# Antibody Fv design against Cas2

The target was the CRISPR-associated endoribonuclease Cas2 from Alphaproteobacteria.

Target sequence: MAYFVVSYDLQDEKDYPELWEEMDRLKAVKCLLSMYLVELNSTAKDVREHLSSYIDQDDRLMVIEFSKKPSYQKALAGTNNWVNPRFN

Starting Fv, numbered sequentially along each chain: VH: QVQLQQSGAELVKPGASVKLSCTPSGFTFTKFDVQWVKQRPEQGLEWIGRIIPSNGNIKYDPKFQGKATITADTSSNTAYLQLSSLTSEDTAVYYCASEDASDINKLGLDYWGQGTTVTVSS VL: DIEMTQSPSSLGVSVGEKVTMSCKSSQNHLKNRRRNKYLAWYQQKPGQSPKLLIYWASKRESGVPDRFTGTGSGTDFTLTISSVKAEDLAVYYCQQYSLGLLTFGAGTKLELK

The two are predicted to dock like this:
């Protein structure tokens, strides 16, 4: 199991309902307005390739694997509940 | 090894309500969803809905809106399906099932409970 | 509102035969989807819970024998058993996923003759 940060730049005028449903299915938490945290048995490359099918060619996507507890300030609701059990 | 343990069989009268439970073992279900599936005698599978306990998000098949209520209690690691205003059409086996989404290349209900038989009889 | 149509509803076969069964999706907004391989196949033997066989239309779940093959994309999907064994007596269900909603087909009952 590994942890990933997923960050993106999407088009404001477009809807991405399949992307949001996939983030729910993967049990990801939205920690900032354009950033998710997720725990998967995968690689950063595979996560990026998988998520790229839910966005357009002109959308931007970055996936970063991490292992240390993130430091954050005023993250969105649910972030503590995701981070704390994983990083006692 | 994940197992989904469901509550025992129910014999109930028309018009009553029943609440079924599903408890995963071998890990906390906050990493998984809990899906509910109905199967009437000698009939096919019908998806009822699901809950994602980590964020509380719930979805229902429109046919079960108003009939089914799905909840979860993360402190007891248990999901529930409540069926209201029971009729003979509600006589079925009810399964809980789960998708382990930790493998991003996988999509499907890979864990199933043993099923709970609900019999509605007058 | 996706409907899944499976055919045939039942199928009689002999051990060793090749079996093919079909699953077709009705979709109102097919052209707007980038990926449409969110399809799973399940096996349910008599008196048992369903068991996942195939996901992503064509990928076998762990422990599923090579004789089971899923193919298809879009609205048309096929499950093939290359050489049926007696233990394959079951009902086979397809299931599609769209925007968090799951839909099962009515099933294909495989009977040995």
């Amino acid at each position: 199991m590994a942890y990933f940060v997923v960050s993106y730049d999407l088009q404001d005028e477009k809807d991405y309902p399949e992307l949001w449903e996939e983030m729910d299915r993967l049990k990801a938490v939205k920690c900032l307005l354009s950033m998710y945290l997720v725990e998967l048995n995968s690689t950063a490359k595979d996560v990026r390739e998988h998520l790229s099918s839910y966005i357009d060619q002109d959308d931007r996507l970055m996936v970063i694997e991490f292992s240390k507890k993130p430091s954050y300030q005023k993250a969105l609701a649910g972030t503590n509940n995701w981070v704390n059990p994983r990083f006692n | 090894q994940v197992q989904l343990q469901q509550s025992g069989a129910e014999l109930v009268k028309p018009g009553a309500s029943v609440k079924l439970s599903c408890t995963p073992s071998g890990f906390t279900f906050t990493k998984f969803d809990v899906q509910w599936v109905k199967q009437r005698p000698e009939q096919g599978l019908e998806w009822i809905g699901r809950i994602i306990p980590s964020n509380g998000n719930i979805k229902y098949d429109p046919k079960f809106q108003g009939k089914a209520t799905i909840t979860a209690d993360t402190s007891s690691n248990t999901a529930y399906l409540q069926l209201s205003s029971l009729t003979s059409e509600d006589t079925a086996v009810y399964y809980c099932a789960s998708e382990d989404a930790s493998d991003i290349n996988k999509l499907g209900l890979d864990y199933w409970g043993q099923g709970t038989t609900v019999t509605v009889s007058s | 509102d996706i409907e899944m149509t499976q055919s045939p509803s039942s199928l009689g076969v002999s051990v060793g035969e090749k079996v093919t069964m079909s699953c077709k999706s009705s979709q109102n907004h097919l052209k707007n989807r980038r990926r449409n391989k969110y399809l799973a196949w399940y096996q349910q033997k008599p008196g048992q819970s369903p068991k996942l066989l195939i996901y992503w239309a064509s990928k076998r779940e762990s422990g599923v024998p090579d004789r089971f093959t899923g193919t298809g994309s879009g609205t048309d999907f096929t499950l093939t058993i290359s050489s049926v064994k007696a233990e394959d007596l079951a009902v086979y269900y397809c299931q599609q996923y769209s925007l968090g909603l799951l839909t099962f087909g009515a099933g294909t009952k495989l009977e040995l003759k």

All structures and outcomes described here were computed predictions, not experimental measurements.

## Round 1: heavy Gln99, Thr102 and Asp104

With glutamine in place of heavy Glu99, threonine in place of heavy Ser102 and aspartate in place of heavy Ile104, the binder's predicted hold on the target was far weaker.

In the starting CDR-H3, Glu99 formed a salt bridge with target Arg25, Ser102 hydrogen-bonded backbone to backbone with target Asn41, and Ile104 nestled against target Leu26, Leu40, Val47 and His50. The variant could not be placed reliably. A charge in that largely hydrophobic patch was a plausible cause, although no replacement was tested alone. The starting design remained the baseline.

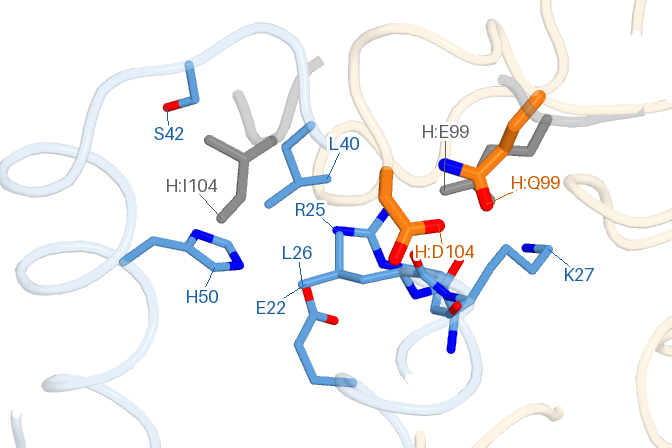
Aspartate in place of heavy Ile104 and glutamine in place of heavy Glu99, overlaid on the earlier pose, with old side chains gray, new ones orange and target residues, including Arg25, Leu26 and Leu40, blue. Dashes in these pictures mark polar contacts in a single prediction; the discussion ignores those that don't recur across predictions.

## Round 2: heavy Gly101, light Tyr34 and Asn38

Glycine in place of heavy Ala101, tyrosine in place of light Arg34 and asparagine in place of light Tyr38 were together predicted to be neutral for binding.

Heavy Gly101 only grazed target Leu26, where alanine had packed, and light Asn38 lost the tyrosine's hydrogen bond to target Tyr54. Meanwhile, light Tyr34 settled against target His50, and heavy Ile104 gained a backbone hydrogen bond to target Arg25. Gains and losses may have cancelled, and the baseline stood.

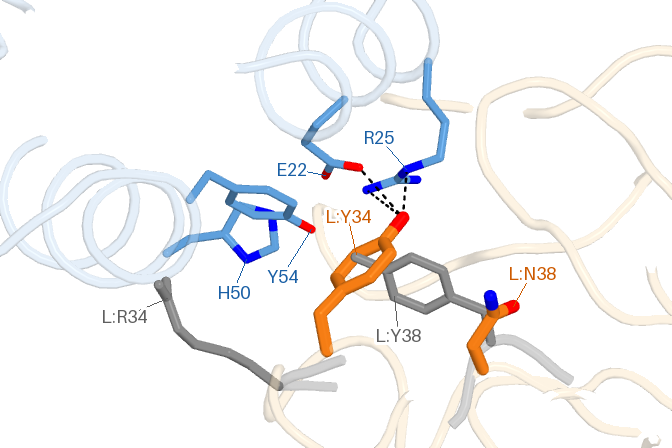
Tyrosine in place of light Arg34 and asparagine in place of light Tyr38 near target His50 and Tyr54, with the old binder overlaid on the new pose.

## Round 3: heavy Glu32 and Gln104

Glutamate in place of heavy Phe32 with glutamine in place of heavy Ile104 amounted to a large downgrade in predicted binding.

No dependable pose emerged. Heavy Phe32 had only brushed target Lys27, so suspicion fell mainly on the loss of the well-packed isoleucine. As in round 1, a polar side chain probably suited the patch around target Leu40 poorly, though the new glutamate may also have hurt. Neither replacement was kept.

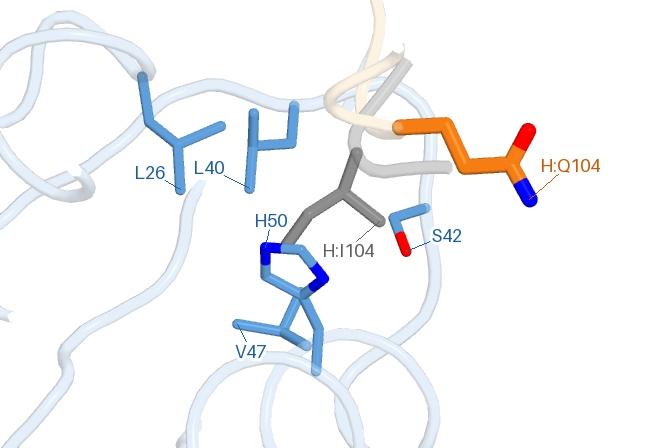
Glutamine in place of heavy Ile104, overlaid on the earlier pose beside target Leu26, Leu40, Val47 and His50.

## Round 4: heavy Tyr30

Tyrosine in place of heavy Thr30 had no expected effect on affinity.

The CDR-H1 threonine had made no lasting contact, whereas the larger ring reached target Pro85 and Arg86. Touching this end of the target apparently added little by itself, and the baseline was retained.

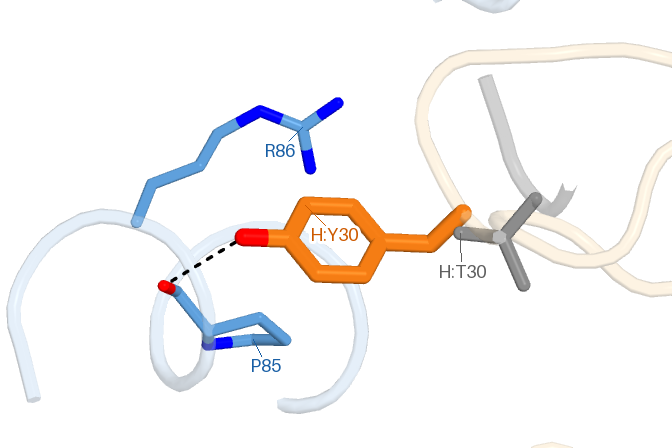
Tyrosine in place of heavy Thr30, with target Pro85 and Arg86.

## Round 5: heavy Val33 and Asp106

After valine went in place of heavy Asp33 and aspartate in place of heavy Lys106, the binder was predicted to bind more loosely.

Heavy position 33 made only glancing contact either way. Heavy Asp106 lacked the backbone hydrogen bond that lysine had made to target Arg25, and heavy Ala101 came away from target Leu26. These changes suggested a shift in CDR-H3, and the pair was dropped.

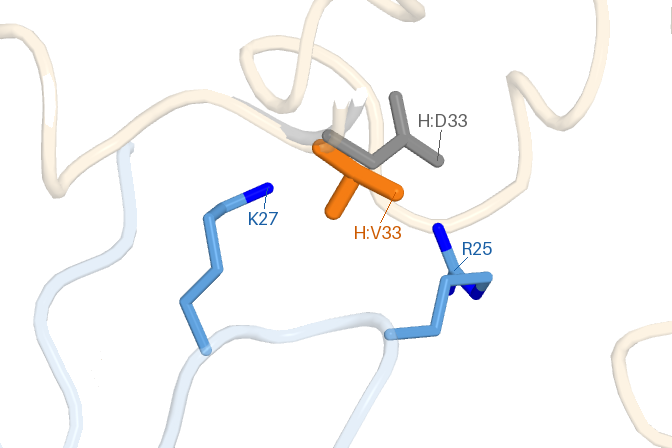
Valine in place of heavy Asp33, with target Arg25 and Lys27.

## Round 6: heavy Gly102, light Leu97 and Tyr99

In the variant with glycine in place of heavy Ser102, leucine in place of light Tyr97 and tyrosine in place of light Leu99, the modelled hold on the target was unchanged.

Glycine preserved the bond to target Asn41, which used only backbone atoms. In CDR-L3, Leu97 still lay against target Arg25, while Tyr99 kept target Pro17 but gave up Glu18 and Glu21. The surviving contacts may explain the tolerance. Nothing was carried forward.

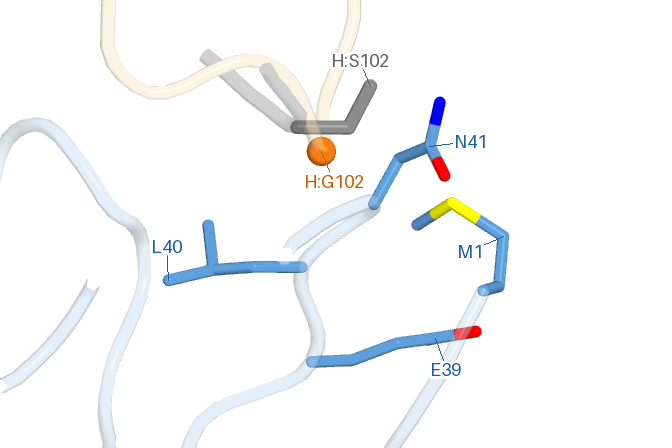
Glycine in place of heavy Ser102, with target Met1, Glu39, Leu40 and Asn41.

## Round 7: heavy Tyr30 and Ile54, light Glu33

Tyrosine in place of heavy Thr30, isoleucine in place of heavy Ser54 and glutamate in place of light Arg33 had a favorable computed effect on binding.

Where the CDR-H2 serine had skimmed target Lys27, isoleucine packed against target Val29, Asn81 and Trp82. Heavy Tyr30 leaned on and hydrogen-bonded to target Asn81, while light position 33 had no stable contact before or after. Since the tyrosine alone had been neutral, the new hydrophobic packing was a likely contributor, perhaps in concert with it. This variant became the baseline.

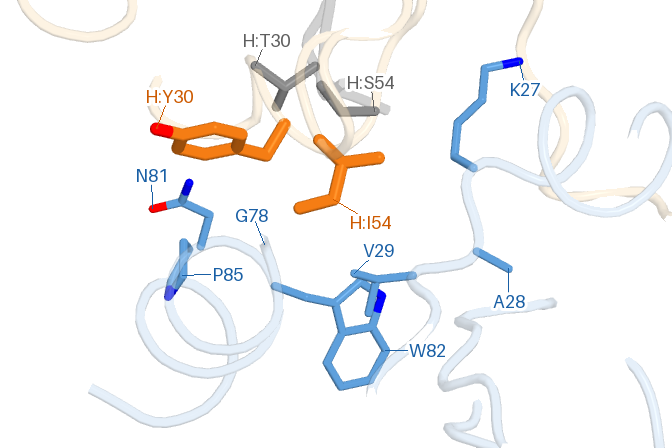
Isoleucine in place of heavy Ser54 and tyrosine in place of heavy Thr30, with target Val29, Asn81 and Trp82.

## Round 8: heavy Tyr55

Tyrosine in place of heavy Asn55 came out as a neutral replacement for predicted binding.

It exchanged a hydrogen bond to target Asp24 for packing against target Lys27, Val29 and Trp82. However, heavy Ile54 lost target Val29, and heavy Tyr30 moved from target Asn81 to Pro85 and Arg86. The ring seemed to compete with its neighbors for the same surface and was not adopted.

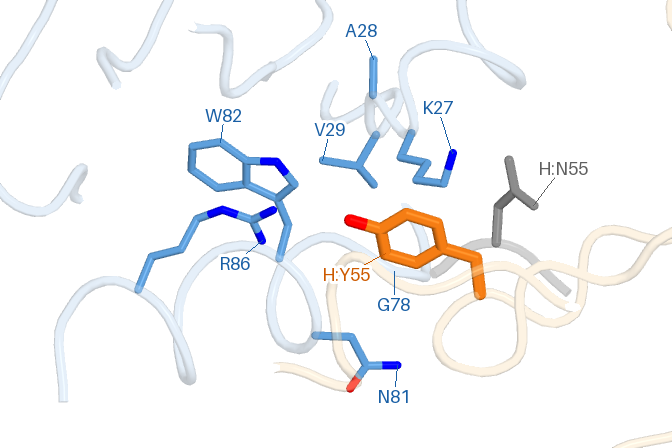
Tyrosine in place of heavy Asn55, with target Lys27, Val29 and Trp82.

## Round 9: heavy Val50, Tyr54 and Asp105

The expected effect on affinity of valine in place of heavy Arg50, tyrosine in place of heavy Ile54 and aspartate in place of heavy Asn105 was detrimental.

Valine removed the salt bridge to target Glu21, and heavy Asn55 and Asn57 lost their hydrogen bonds to target Asp24. Heavy position 105 lost only a faint contact with target His50. Heavy Tyr54 spread farther than isoleucine, onto target Lys27 and Ala28, but apparently could not offset the losses at the acidic residues. The baseline stood.

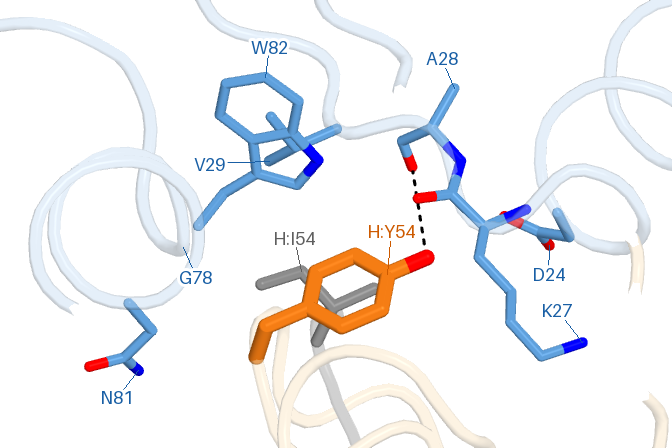
Tyrosine in place of heavy Ile54, with target Lys27, Ala28, Val29, Asn81 and Trp82.

## Round 10: heavy Glu33 and Thr50

With glutamate in place of heavy Asp33 and threonine in place of heavy Arg50, the binder was expected to bind far more loosely.

In this baseline, heavy Asp33 formed a salt bridge with target Lys27, and glutamate preserved it. Threonine lost the bridge to target Glu21, while heavy Tyr30 and Ile54 slipped off target Asn81 and Val29, respectively. Together with round 9, this suggested that heavy Arg50 mattered, although it was never replaced alone. Both replacements were discarded.

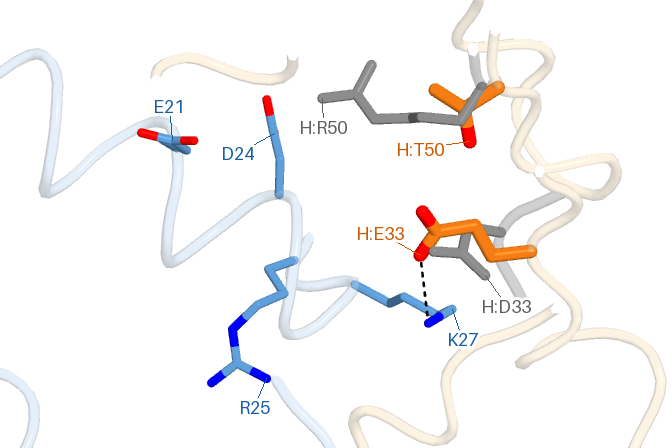
Glutamate in place of heavy Asp33 and threonine in place of heavy Arg50, with target Glu21 and Lys27.

## Round 11: light Phe30

With phenylalanine in place of light Leu30, the binder's predicted grip was about the same.

The CDR-L1 leucine had scarcely reached target Glu18, and the ring found no steady partner, so there was probably little at stake. The baseline kept its leucine.

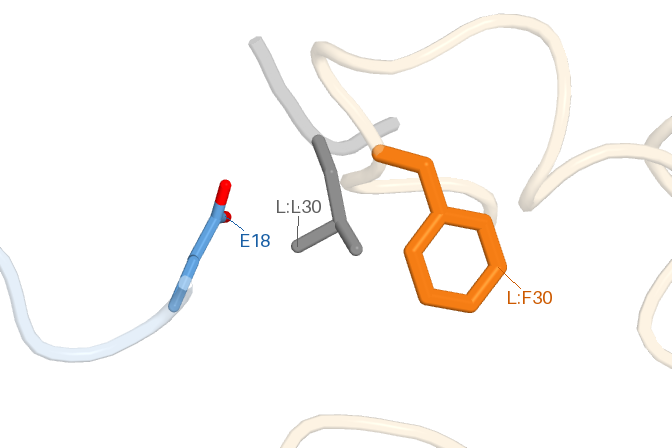
Phenylalanine in place of light Leu30, with target Glu18.

## Round 12: heavy Leu32 and Arg57

Leucine in place of heavy Phe32 plus arginine in place of heavy Asn57 was modelled as favorable for binding.

The CDR-H2 asparagine had hydrogen-bonded to target Asp24; arginine lay against it and formed a salt bridge. Heavy position 32 still only brushed target Lys27. Better charge pairing with the acidic helix face was therefore the likelier explanation, and both replacements entered the baseline.

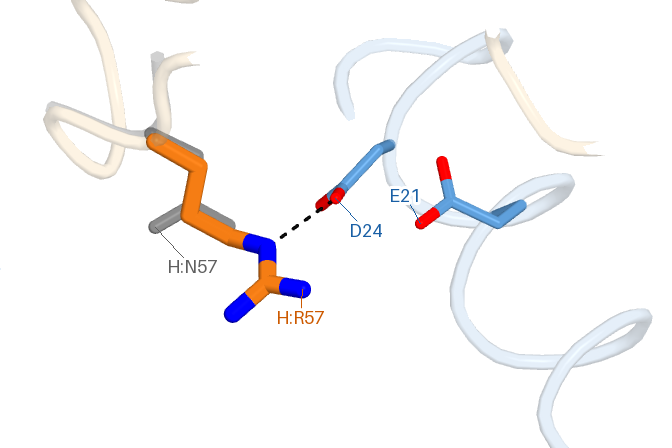
Arginine in place of heavy Asn57, with target Glu21 and Asp24.

## Round 13: heavy Ile107, light Pro34

Isoleucine in place of heavy Leu107 with proline in place of light Arg34 was a predicted upgrade to binding.

The contacts did not explain why. Isoleucine rested on target Arg25 as leucine had, and proline made less contact with target His50 than arginine. Heavy Glu99 also lost its salt bridge to target Arg25, and heavy Ala101 left target Leu26. The pair was carried into the baseline.

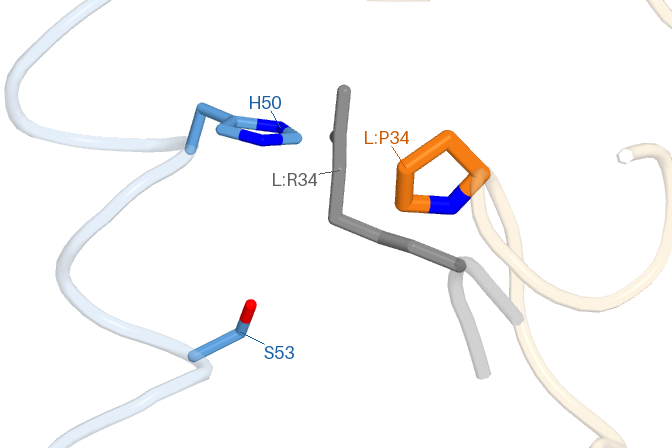
Proline in place of light Arg34, with target His50 and Ser53.

## Round 14: heavy Thr30 and Pro104

For threonine in place of heavy Tyr30 and proline in place of heavy Ile104, the computed effect on affinity was detrimental.

Threonine gave up the hydrogen bond and packing at target Asn81. Proline kept the backbone bond to target Arg25 and still met target Leu40 and His50, but no longer reached Leu26 or Val47. Thinner coverage at either site could have been responsible, and neither replacement was retained.

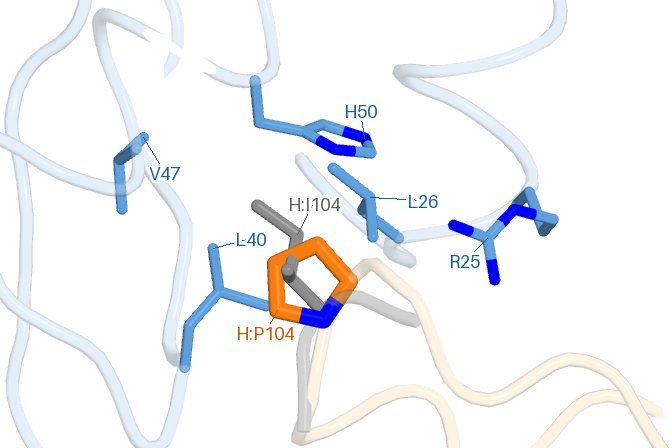
Proline in place of heavy Ile104, with target Arg25, Leu26, Leu40, Val47 and His50.

## Round 15: heavy Leu57

After leucine was put in place of heavy Arg57, the binder was predicted to bind less tightly.

Leucine touched target Asp24 but could not form the salt bridge. Heavy Tyr30 also lost its hydrogen bond to target Asn81, and heavy Ile54 its contact with target Val29. This lone replacement supported the inference from round 12 that positive charge suited the position. Arginine stayed.

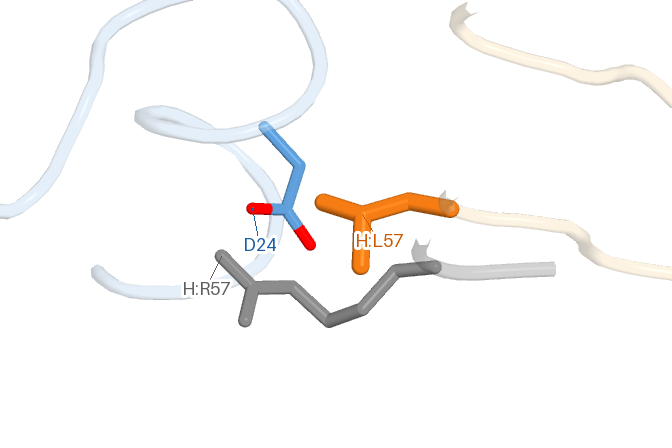
Leucine in place of heavy Arg57, with target Asp24.

## Round 16: light Phe38 and Pro100

In the variant with phenylalanine in place of light Tyr38 and proline in place of light Gly100, the computed hold on the target was weaker.

Either ring merely skirted target Glu22, Arg25, His50 and Tyr54, while proline sat more closely against target Glu21 than glycine had. The contacts offered no clear cause, though a stiffer CDR-L3 or the missing hydroxyl might have mattered. The baseline was unchanged.

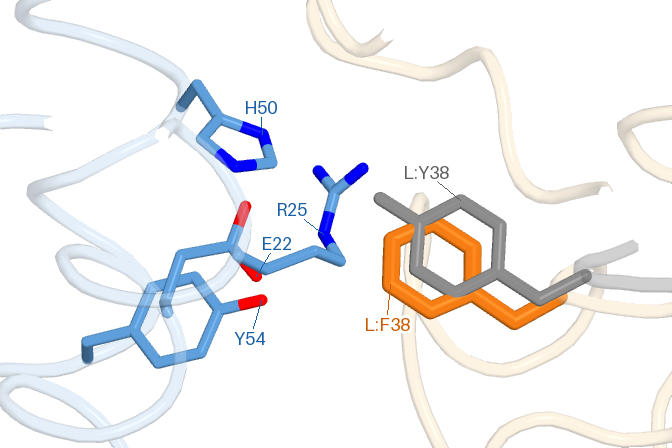
Phenylalanine in place of light Tyr38, with target Glu22, Arg25, His50 and Tyr54.

## Round 17: heavy Ile100

Isoleucine in place of heavy Asp100 had a favorable predicted effect on binding.

Neither residue made a lasting target contact, but neighboring heavy Ala101 regained its packing against target Leu26. The benefit was presumably indirect, through the shape or charge of CDR-H3. The replacement joined the baseline.

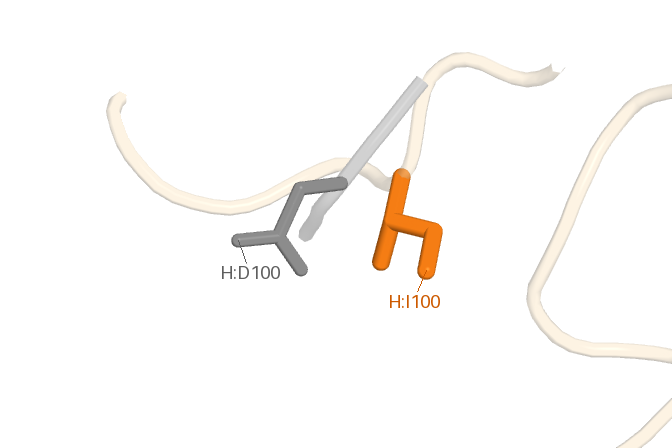
Isoleucine in place of heavy Asp100, with no target residue near enough to be drawn.

## The final design and what the predictions favored

The round 17 design was the best overall, with a confidently modelled interface and far better predicted binding than the start. It carried heavy Tyr30, Leu32, Ile54, Arg57, Ile100 and Ile107, plus light Glu33 and Pro34.

Final Fv: VH: QVQLQQSGAELVKPGASVKLSCTPSGFTFYKLDVQWVKQRPEQGLEWIGRIIPINGRIKYDPKFQGKATITADTSSNTAYLQLSSLTSEDTAVYYCASEIASDINKIGLDYWGQGTTVTVSS VL: DIEMTQSPSSLGVSVGEKVTMSCKSSQNHLKNEPRNKYLAWYQQKPGQSPKLLIYWASKRESGVPDRFTGTGSGTDFTLTISSVKAEDLAVYYCQQYSLGLLTFGAGTKLELK

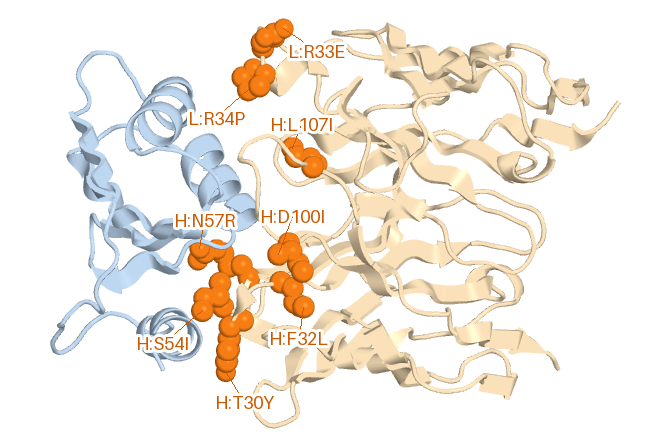
The final complex, with the target pale blue, the binder pale orange and side chains that differ from the start as orange spheres.

The predictions favored positive side chains facing the target's acidic helix: heavy Arg50 and Lys59 at target Glu21, and heavy Arg57 at target Asp24. Acidic heavy Asp33 and Glu99 complemented target Lys27, and heavy Lys31 paired with target Glu39, though neither heavy-chain lysine was varied.

They also favored substantial hydrophobic side chains, with heavy Ile104 against target Leu40, Val47 and His50, and heavy Ile54 against target Val29 and Trp82, beside heavy Tyr30 on target Asn81. Heavy Ile107 and light Tyr97 supplied packing around target Arg25. Heavy position 102 reached target Asn41 through its backbone, and both serine and glycine served.

Although most evidence came from combined replacements, the predictions argued against polar residues or proline at heavy 104, removing the positive charge at heavy 50 or 57, and the pairings of heavy Val33 with Asp106 and light Phe38 with Pro100. An extra aromatic ring at the edge of the interface brought no predicted gain on its own.